# Nanobody mutations at the interface with a STAS domain protein

The target is a STAS domain-containing protein from Spongiibacteraceae.

Target sequence: MIAGKILAADHQGTFVIKLVGDVRLTLCTTIDDYFDTMFCCTNFVGVVIDLSAVEGIDSTSLGLLAKLAIRAKRTYQLMPIVWCPNPDILRLLESMGFHQIFDIREALELTNEELDELAVKAADEASTRSKIIEAHRVLMNMNEKNRETFASLMSTLETC

Starting nanobody, numbered sequentially: QVQLVESGGRLVQTGGSLRLSCAASGDTFSSLNMGWFRQAPGKEREFVAAINSDGAIKYYADSVAGRFTISRDNAKNTVALQMNSLKPEDTAIYYCAAGRRRFQRGTADYWGQGTQVTVSS

The predicted pose of the binder on its target:
């Protein structure tokens, strides 16, 4: 299993963000900070999330992706594309309702893609915990199934 | 302020190939997403294919994936749709479209007048 990493490119305001390998909460600050940077770009016109090289993805990372989609819709009236050819990952996304907030494609054609790997940002324990809580609140607010799925975890996180 | 003119539509036989072209006038072509939509008689206009402004990202409707190829030439201000393995269901008026944003169902800033494609049995 490949250690998780994030690569990105800006194609004239259409951003491609590629997640690779085992994408875990240790990347949550890197992911969230890049999304903030992307939305501050004056030329922003779209985003493609490339999950074609993902081997595993945790609920914190999924929550941050959901946060991205909600912000893109609210601020720009845009639905991001997710490229997800892996049927196991696709089933996970659909189980959380992601087909309602993303344009999920099993096939997409990307040409001449040169991506830059994002440097992993160190974050203190409190900041990381806060992002984990926020990510799960976003998931829970999407639908009742997600609320039930994460209720016990959220109770534990908010008590500690 | 962008004008789009389609060409190349004609009658072809099932299984045949056809290349549509769209010429754009105006000086913003290289900053626009380009695409093709189609409308069969009695149906809503539907998305066919799109290509982003620098050509790196191409999207296709499921019904045409693997058969149609979109391309663009920013030096000539043209976008093309290569259509292979044509079926009678592909019969429609094909519209060139342009916009600053990626096309989401039914949205584009500029439209051409359309070119008729008819696929016979």

All structures and binding outcomes described here are computed predictions rather than measurements.

## 1. Ser31Phe/Arg102Ile

Binder Ser31 in CDR1 grazes target Gln12. Binder Arg102 in CDR3 contacts target Met79 and Ile81 and forms a salt bridge with Asp103, close to the target's positive Arg105. Built from the starting design, this candidate is predicted to bind more strongly and becomes the template, the design on which further mutations are made.

Ile102 pairs backbones with target Val45 and packs against Gly46, Leu78 and Ile81, while Phe31 makes no lasting contact. Nonpolar packing and reduced charge repulsion may help, although neither mutation is tested alone.

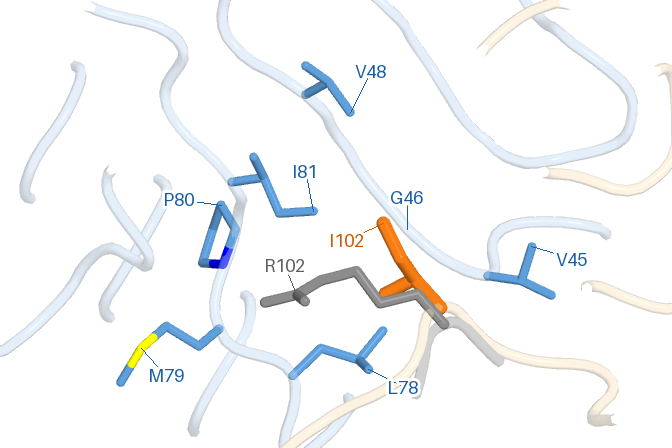
Arg102Ile, with the old side chain gray, the new one orange, and target residues including Val45, Leu78 and Ile81 blue. Throughout, dashed lines are the polar contacts of just the one model drawn; only those that persist from model to model count as bonds in the text.

## 2. Ser30Asn

Binder Ser30 in CDR1 only brushes target Gln12. Modeling suggests that affinity is retained upon Ser30Asn, and the template stays. Asn30 is equally peripheral, which probably explains the tolerance.

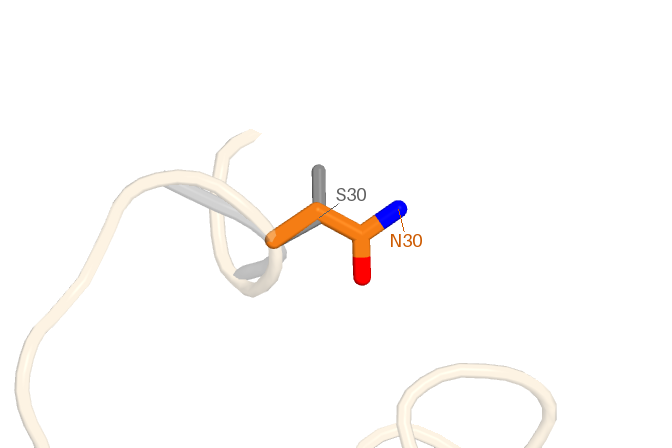
Ser30Asn, with no target residue near enough to draw.

## 3. Gly55Tyr

The backbone of binder Gly55 in CDR2 hydrogen-bonds to target Thr111. The predicted change in binding is a decrease, so the mutation is dropped. Tyr55 keeps that bond without adding contacts, while binder Tyr60 loses backbone pairing with target Ala107 and packing against Glu109. The loop may need glycine's conformational freedom.

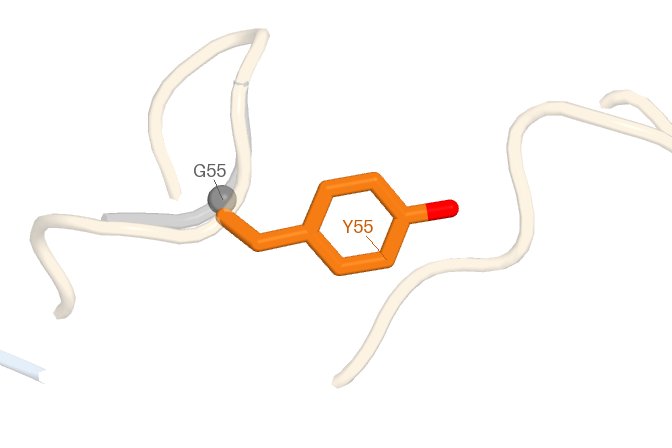
Gly55Tyr, with no target residue within drawing range.

## 4. Ile57Leu

Binder Ile57 in CDR2 rests against target His11, Thr14, Val16 and Leu110. Swapping in leucine is expected to leave an equally good binder, and the template is unchanged. Leu57 keeps target Leu110 and shifts toward Val48 and Leu108, apparently trading one set of packing contacts for a comparable one.

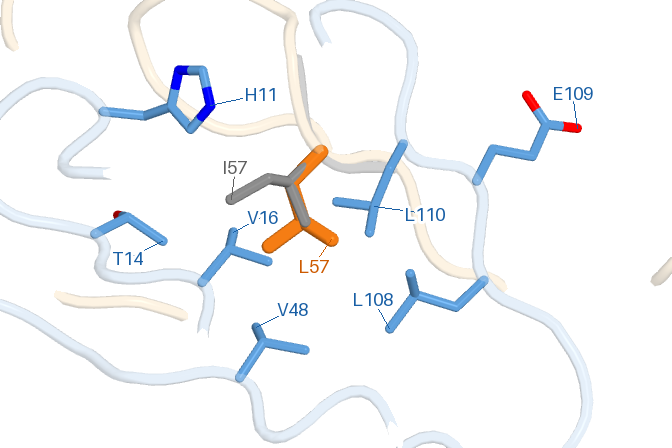
Ile57Leu among target His11, Thr14, Val16, Val48, Leu108 and Leu110.

## 5. Ser53Ile

Binder Ser53 in CDR2 hydrogen-bonds to target Gln12. Built from the template, the candidate is the weaker predicted binder and is set aside. Ile53 still touches Gln12, but its side chain cannot hydrogen-bond, a likely cause of the loss.

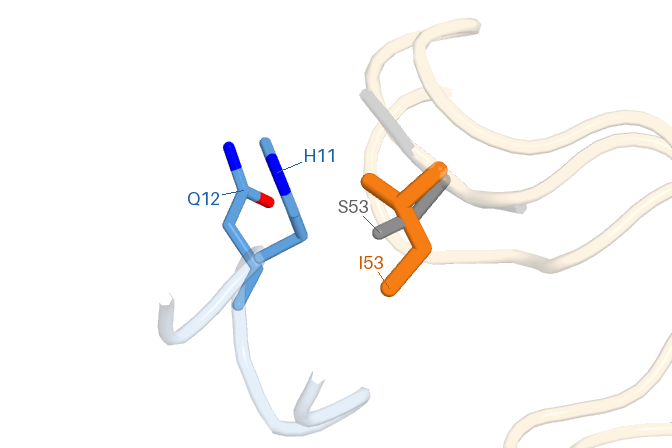
Ser53Ile beside target His11 and Gln12.

## 6. Asp54Tyr

Binder Asp54 in CDR2 packs against and hydrogen-bonds to target His11. Modeling suggests a large loss of affinity, so aspartate stays. The candidate cannot be placed reliably on the target, leaving its contacts unknown. A bulky ring may not fit where the short carboxylate sits.

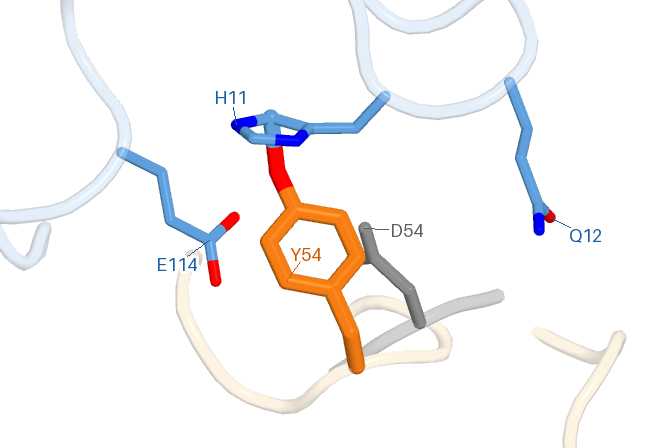
Asp54Tyr near target His11, Gln12 and Glu114.

## 7. Ile57Tyr

Binder Ile57 lies on target His11, Thr14, Val16 and Leu110. Predicted binding decreases sharply with tyrosine, and the template is kept. No dependable bound structure emerges. Since leucine is tolerated, tyrosine is plausibly too large or too polar for this patch.

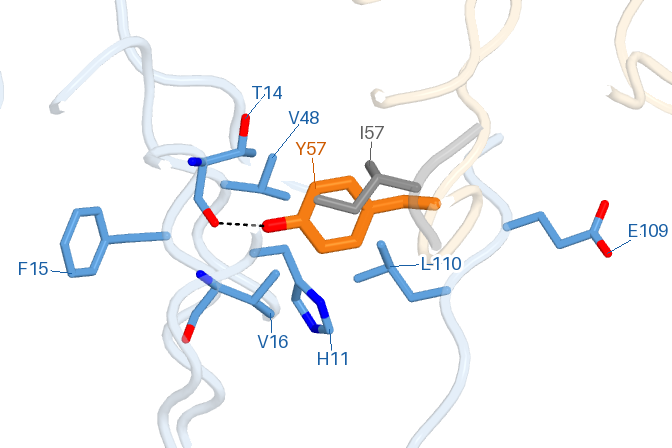
Ile57Tyr with target His11, Thr14, Val16 and Leu110.

## 8. Gly55Leu/Ala56Ser

Both CDR2 residues hydrogen-bond through their backbones to target Thr111, and Ala56 also touches target His11. Swapping in this pair is expected to weaken binding, and neither mutation is kept.

The Thr111 bonds persist and Ser56 adds one to His11, but binder Ile57 loses target Thr14, and binder Tyr60 loses contacts with target Arg105 and Glu109. Replacing glycine may again strain the loop, though the two effects are not separated.

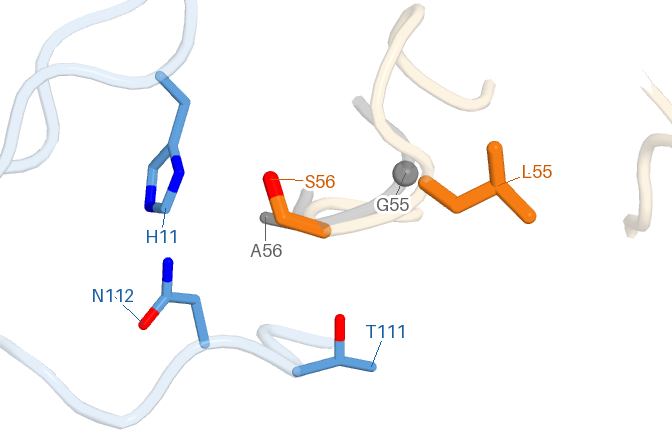
Gly55Leu/Ala56Ser beside target His11, Thr111 and Asn112.

## 9. Gln104His

Binder Gln104 in CDR3 packs against target Leu78 and Met79 and hydrogen-bonds to the Met79 backbone. The predicted change in binding is an increase, making this candidate the template. His104 keeps the packing without the hydrogen bond, and binder Arg101 gains packing against target Tyr76. These contacts do not clearly explain the gain.

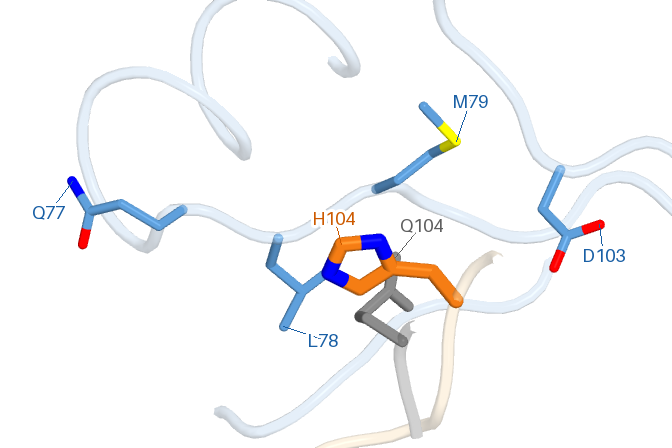
Gln104His near target Gln77, Leu78, Met79 and Asp103.

## 10. Ile57Ser/Tyr59Ser

In CDR2, binder Ile57 covers target His11, Thr14, Val16, Leu108 and Leu110, while binder Tyr59 contacts target Ile81 and Leu108. The candidate is predicted to bind far more weakly than the template and is discarded. Its placement is uncertain, but two small polar side chains probably cannot cover this largely hydrophobic surface.

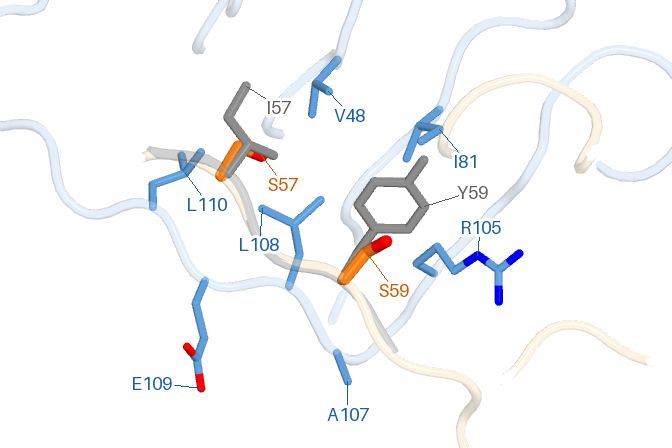
Ile57Ser/Tyr59Ser laid onto the template's pose, with target Val48, Ile81, Leu108 and Leu110.

## 11. Ser53His/Ala56Tyr

Binder Ser53 hydrogen-bonds to target Gln12, and binder Ala56 contacts target His11 and Thr111. Modeling suggests that the binder loses affinity with this pair, so the template stands.

Tyr56 reaches target Val16 and Asn112 as well, but His53 only packs against Gln12. As with Ser53Ile, the missing hydrogen bond may matter, although the tyrosine could also contribute.

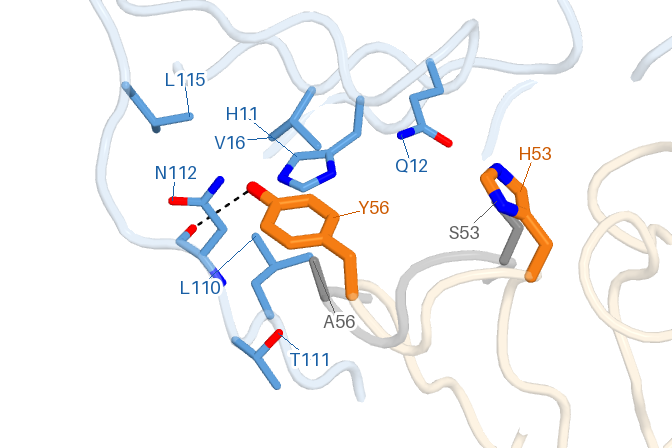
Ser53His/Ala56Tyr with target His11, Gln12, Val16, Thr111 and Asn112.

## 12. Ile102Thr

Binder Ile102 pairs backbones with target Val45 and touches Gly46, Leu78 and Ile81. Swapping in threonine is expected to leave binding about the same, and isoleucine stays. Thr102 keeps target Val45 and Gly46 but exchanges Leu78 and Ile81 for Thr14. The shared backbone bond may matter more than isoleucine's particular packing.

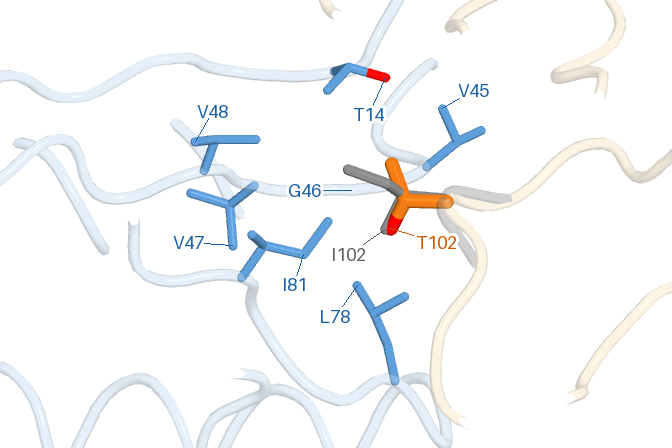
Ile102Thr among target Thr14, Val45, Gly46, Leu78 and Ile81.

## 13. Phe103Leu

Binder Phe103 in CDR3 makes only glancing contact with target Ile81 and Asp103. Compared with the template, the candidate is the stronger predicted binder and replaces it. Leu103 merely brushes Ile81, while binder Asp54 gains packing against target Gln12. The local contacts offer no clear reason for the improvement.

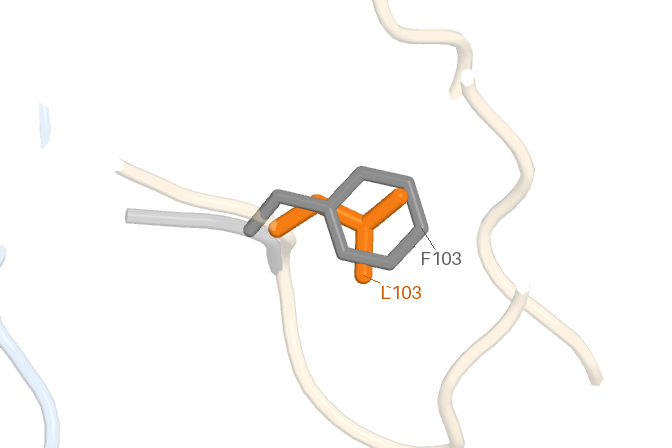
Phe103Leu, with no target residue close enough to show.

## 14. Arg105Val

Binder Arg105 in CDR3 hydrogen-bonds to the backbones of target His99 and Phe102 and lies against Asp103. Modeling suggests that much affinity is lost with valine, so arginine is retained. Val105 has no stable target contact, and new polar contacts elsewhere apparently fail to compensate. Arginine's reach and hydrogen-bond donors probably anchor this part of the loop.

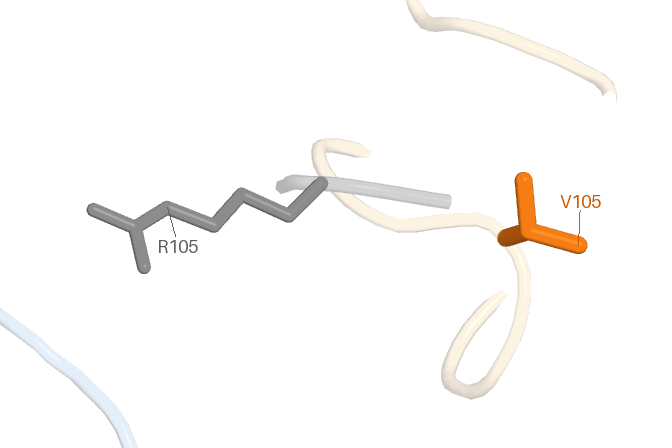
Arg105Val, with the template laid onto the new pose and no target residue near enough to draw.

## 15. Ser53Gln/Ile57Pro

Binder Ser53 bonds to target Gln12, and binder Ile57 sits on the patch around target Val16, Val48 and Leu110. The predicted change in binding is a large decrease, and the pair is dropped. No reliable complex is obtained. Proline may distort the CDR2 strand and glutamine may be too long for serine's bond, but their shares are unknown.

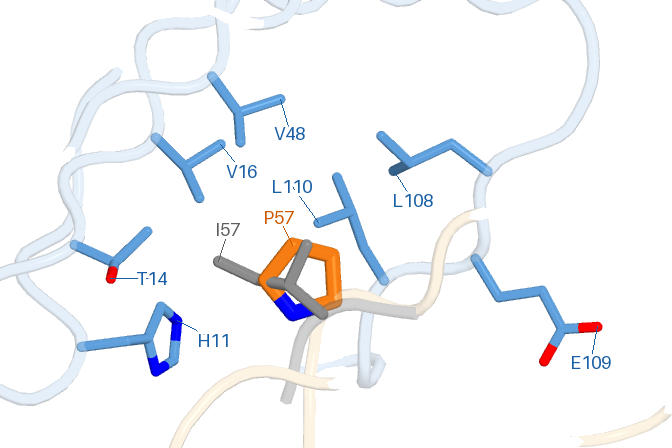
Ile57Pro laid onto the template's pose, with target Val16, Val48, Leu108 and Leu110.

## 16. Asn33Ser/Ile102His

Binder Asn33 in CDR1 skims target Thr14 and Val45, while binder Ile102 contacts target Val45, Gly46, Leu78 and Ile81. Swapping in this pair is expected to strengthen binding, and the candidate becomes the template.

His102 preserves isoleucine's contacts, adds packing against target Val47 and Pro80, and hydrogen-bonds to the Val47 and Met79 backbones. Ser33 remains marginal. A ring that both packs and hydrogen-bonds plausibly suits this site, though histidine's contribution is not isolated.

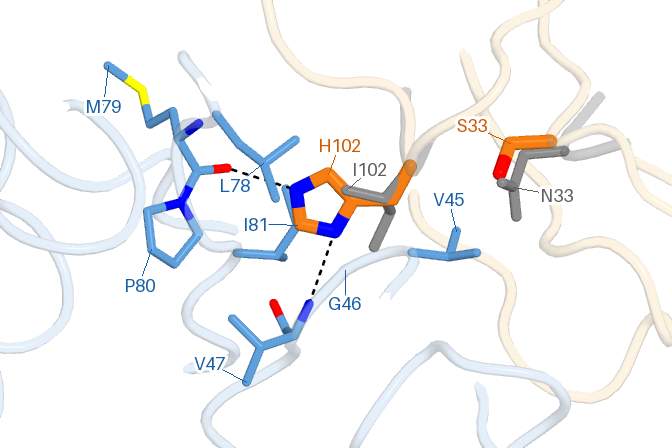
Asn33Ser/Ile102His with target Val45 to Val47 and Leu78 to Ile81.

## 17. Asp54Trp/Lys58Arg

In CDR2, binder Asp54 now touches target Gln12, and binder Lys58 packs and pairs backbones with target Glu109. Built from the template, this candidate is a far weaker predicted binder and is not kept. Its contacts cannot be assigned with confidence. The result resembles Asp54Tyr and suggests that bulk at position 54 is disruptive, although Lys58Arg may contribute.

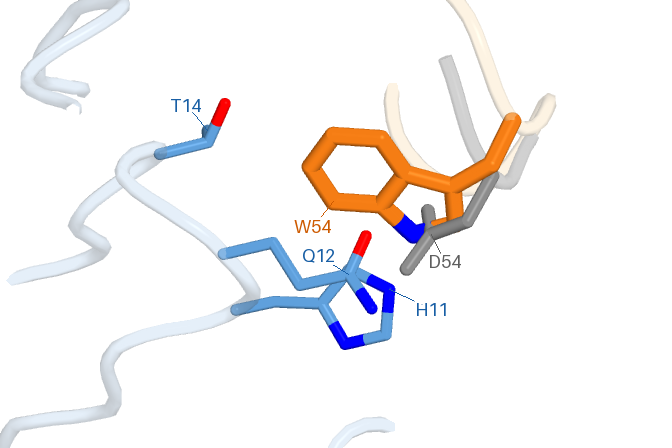
Asp54Trp near target His11, Gln12 and Thr14.

## The resulting design and what the target favors

Candidate 16 is the best design, differing from the start by Ser31Phe/Asn33Ser/Arg102His/Phe103Leu/Gln104His. It is predicted to bind far more strongly than the starting nanobody, with a confidently modeled interface.

Final sequence: QVQLVESGGRLVQTGGSLRLSCAASGDTFSFLSMGWFRQAPGKEREFVAAINSDGAIKYYADSVAGRFTISRDNAKNTVALQMNSLKPEDTAIYYCAAGRRHLHRGTADYWGQGTQVTVSS

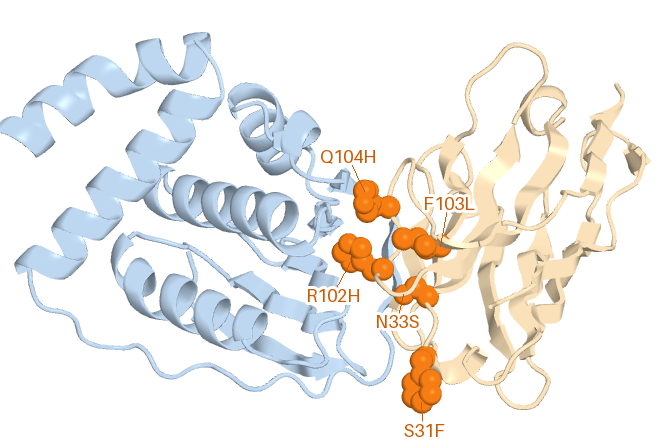
The final complex, with the target pale blue, the binder pale orange and side chains that differ from the start as orange spheres.

The predictions favor keeping CDR2 intact. The backbones of binder Ala56, Lys58 and framework Tyr60 pair with target Thr111, Glu109 and Ala107, while binder Ile57 and Tyr59 cover a largely hydrophobic strand surface. Position 57 suits a medium aliphatic side chain, isoleucine or leucine. Position 53 favors a hydrogen-bonding serine, 54 the compact aspartate, and 55 glycine.

In CDR3, the predictions favor histidine at 102 (tested together with Ser33), histidine at 104 and arginine at 105, all of which pack against the target and hydrogen-bond to its backbone in the final model. Leucine is preferred to phenylalanine at 103, for unclear reasons.

They disfavor large aromatics at binder positions 54 and 57, larger residues at 53 and 55, combinations that put serine or proline at 57, and shortening binder Arg105 to valine.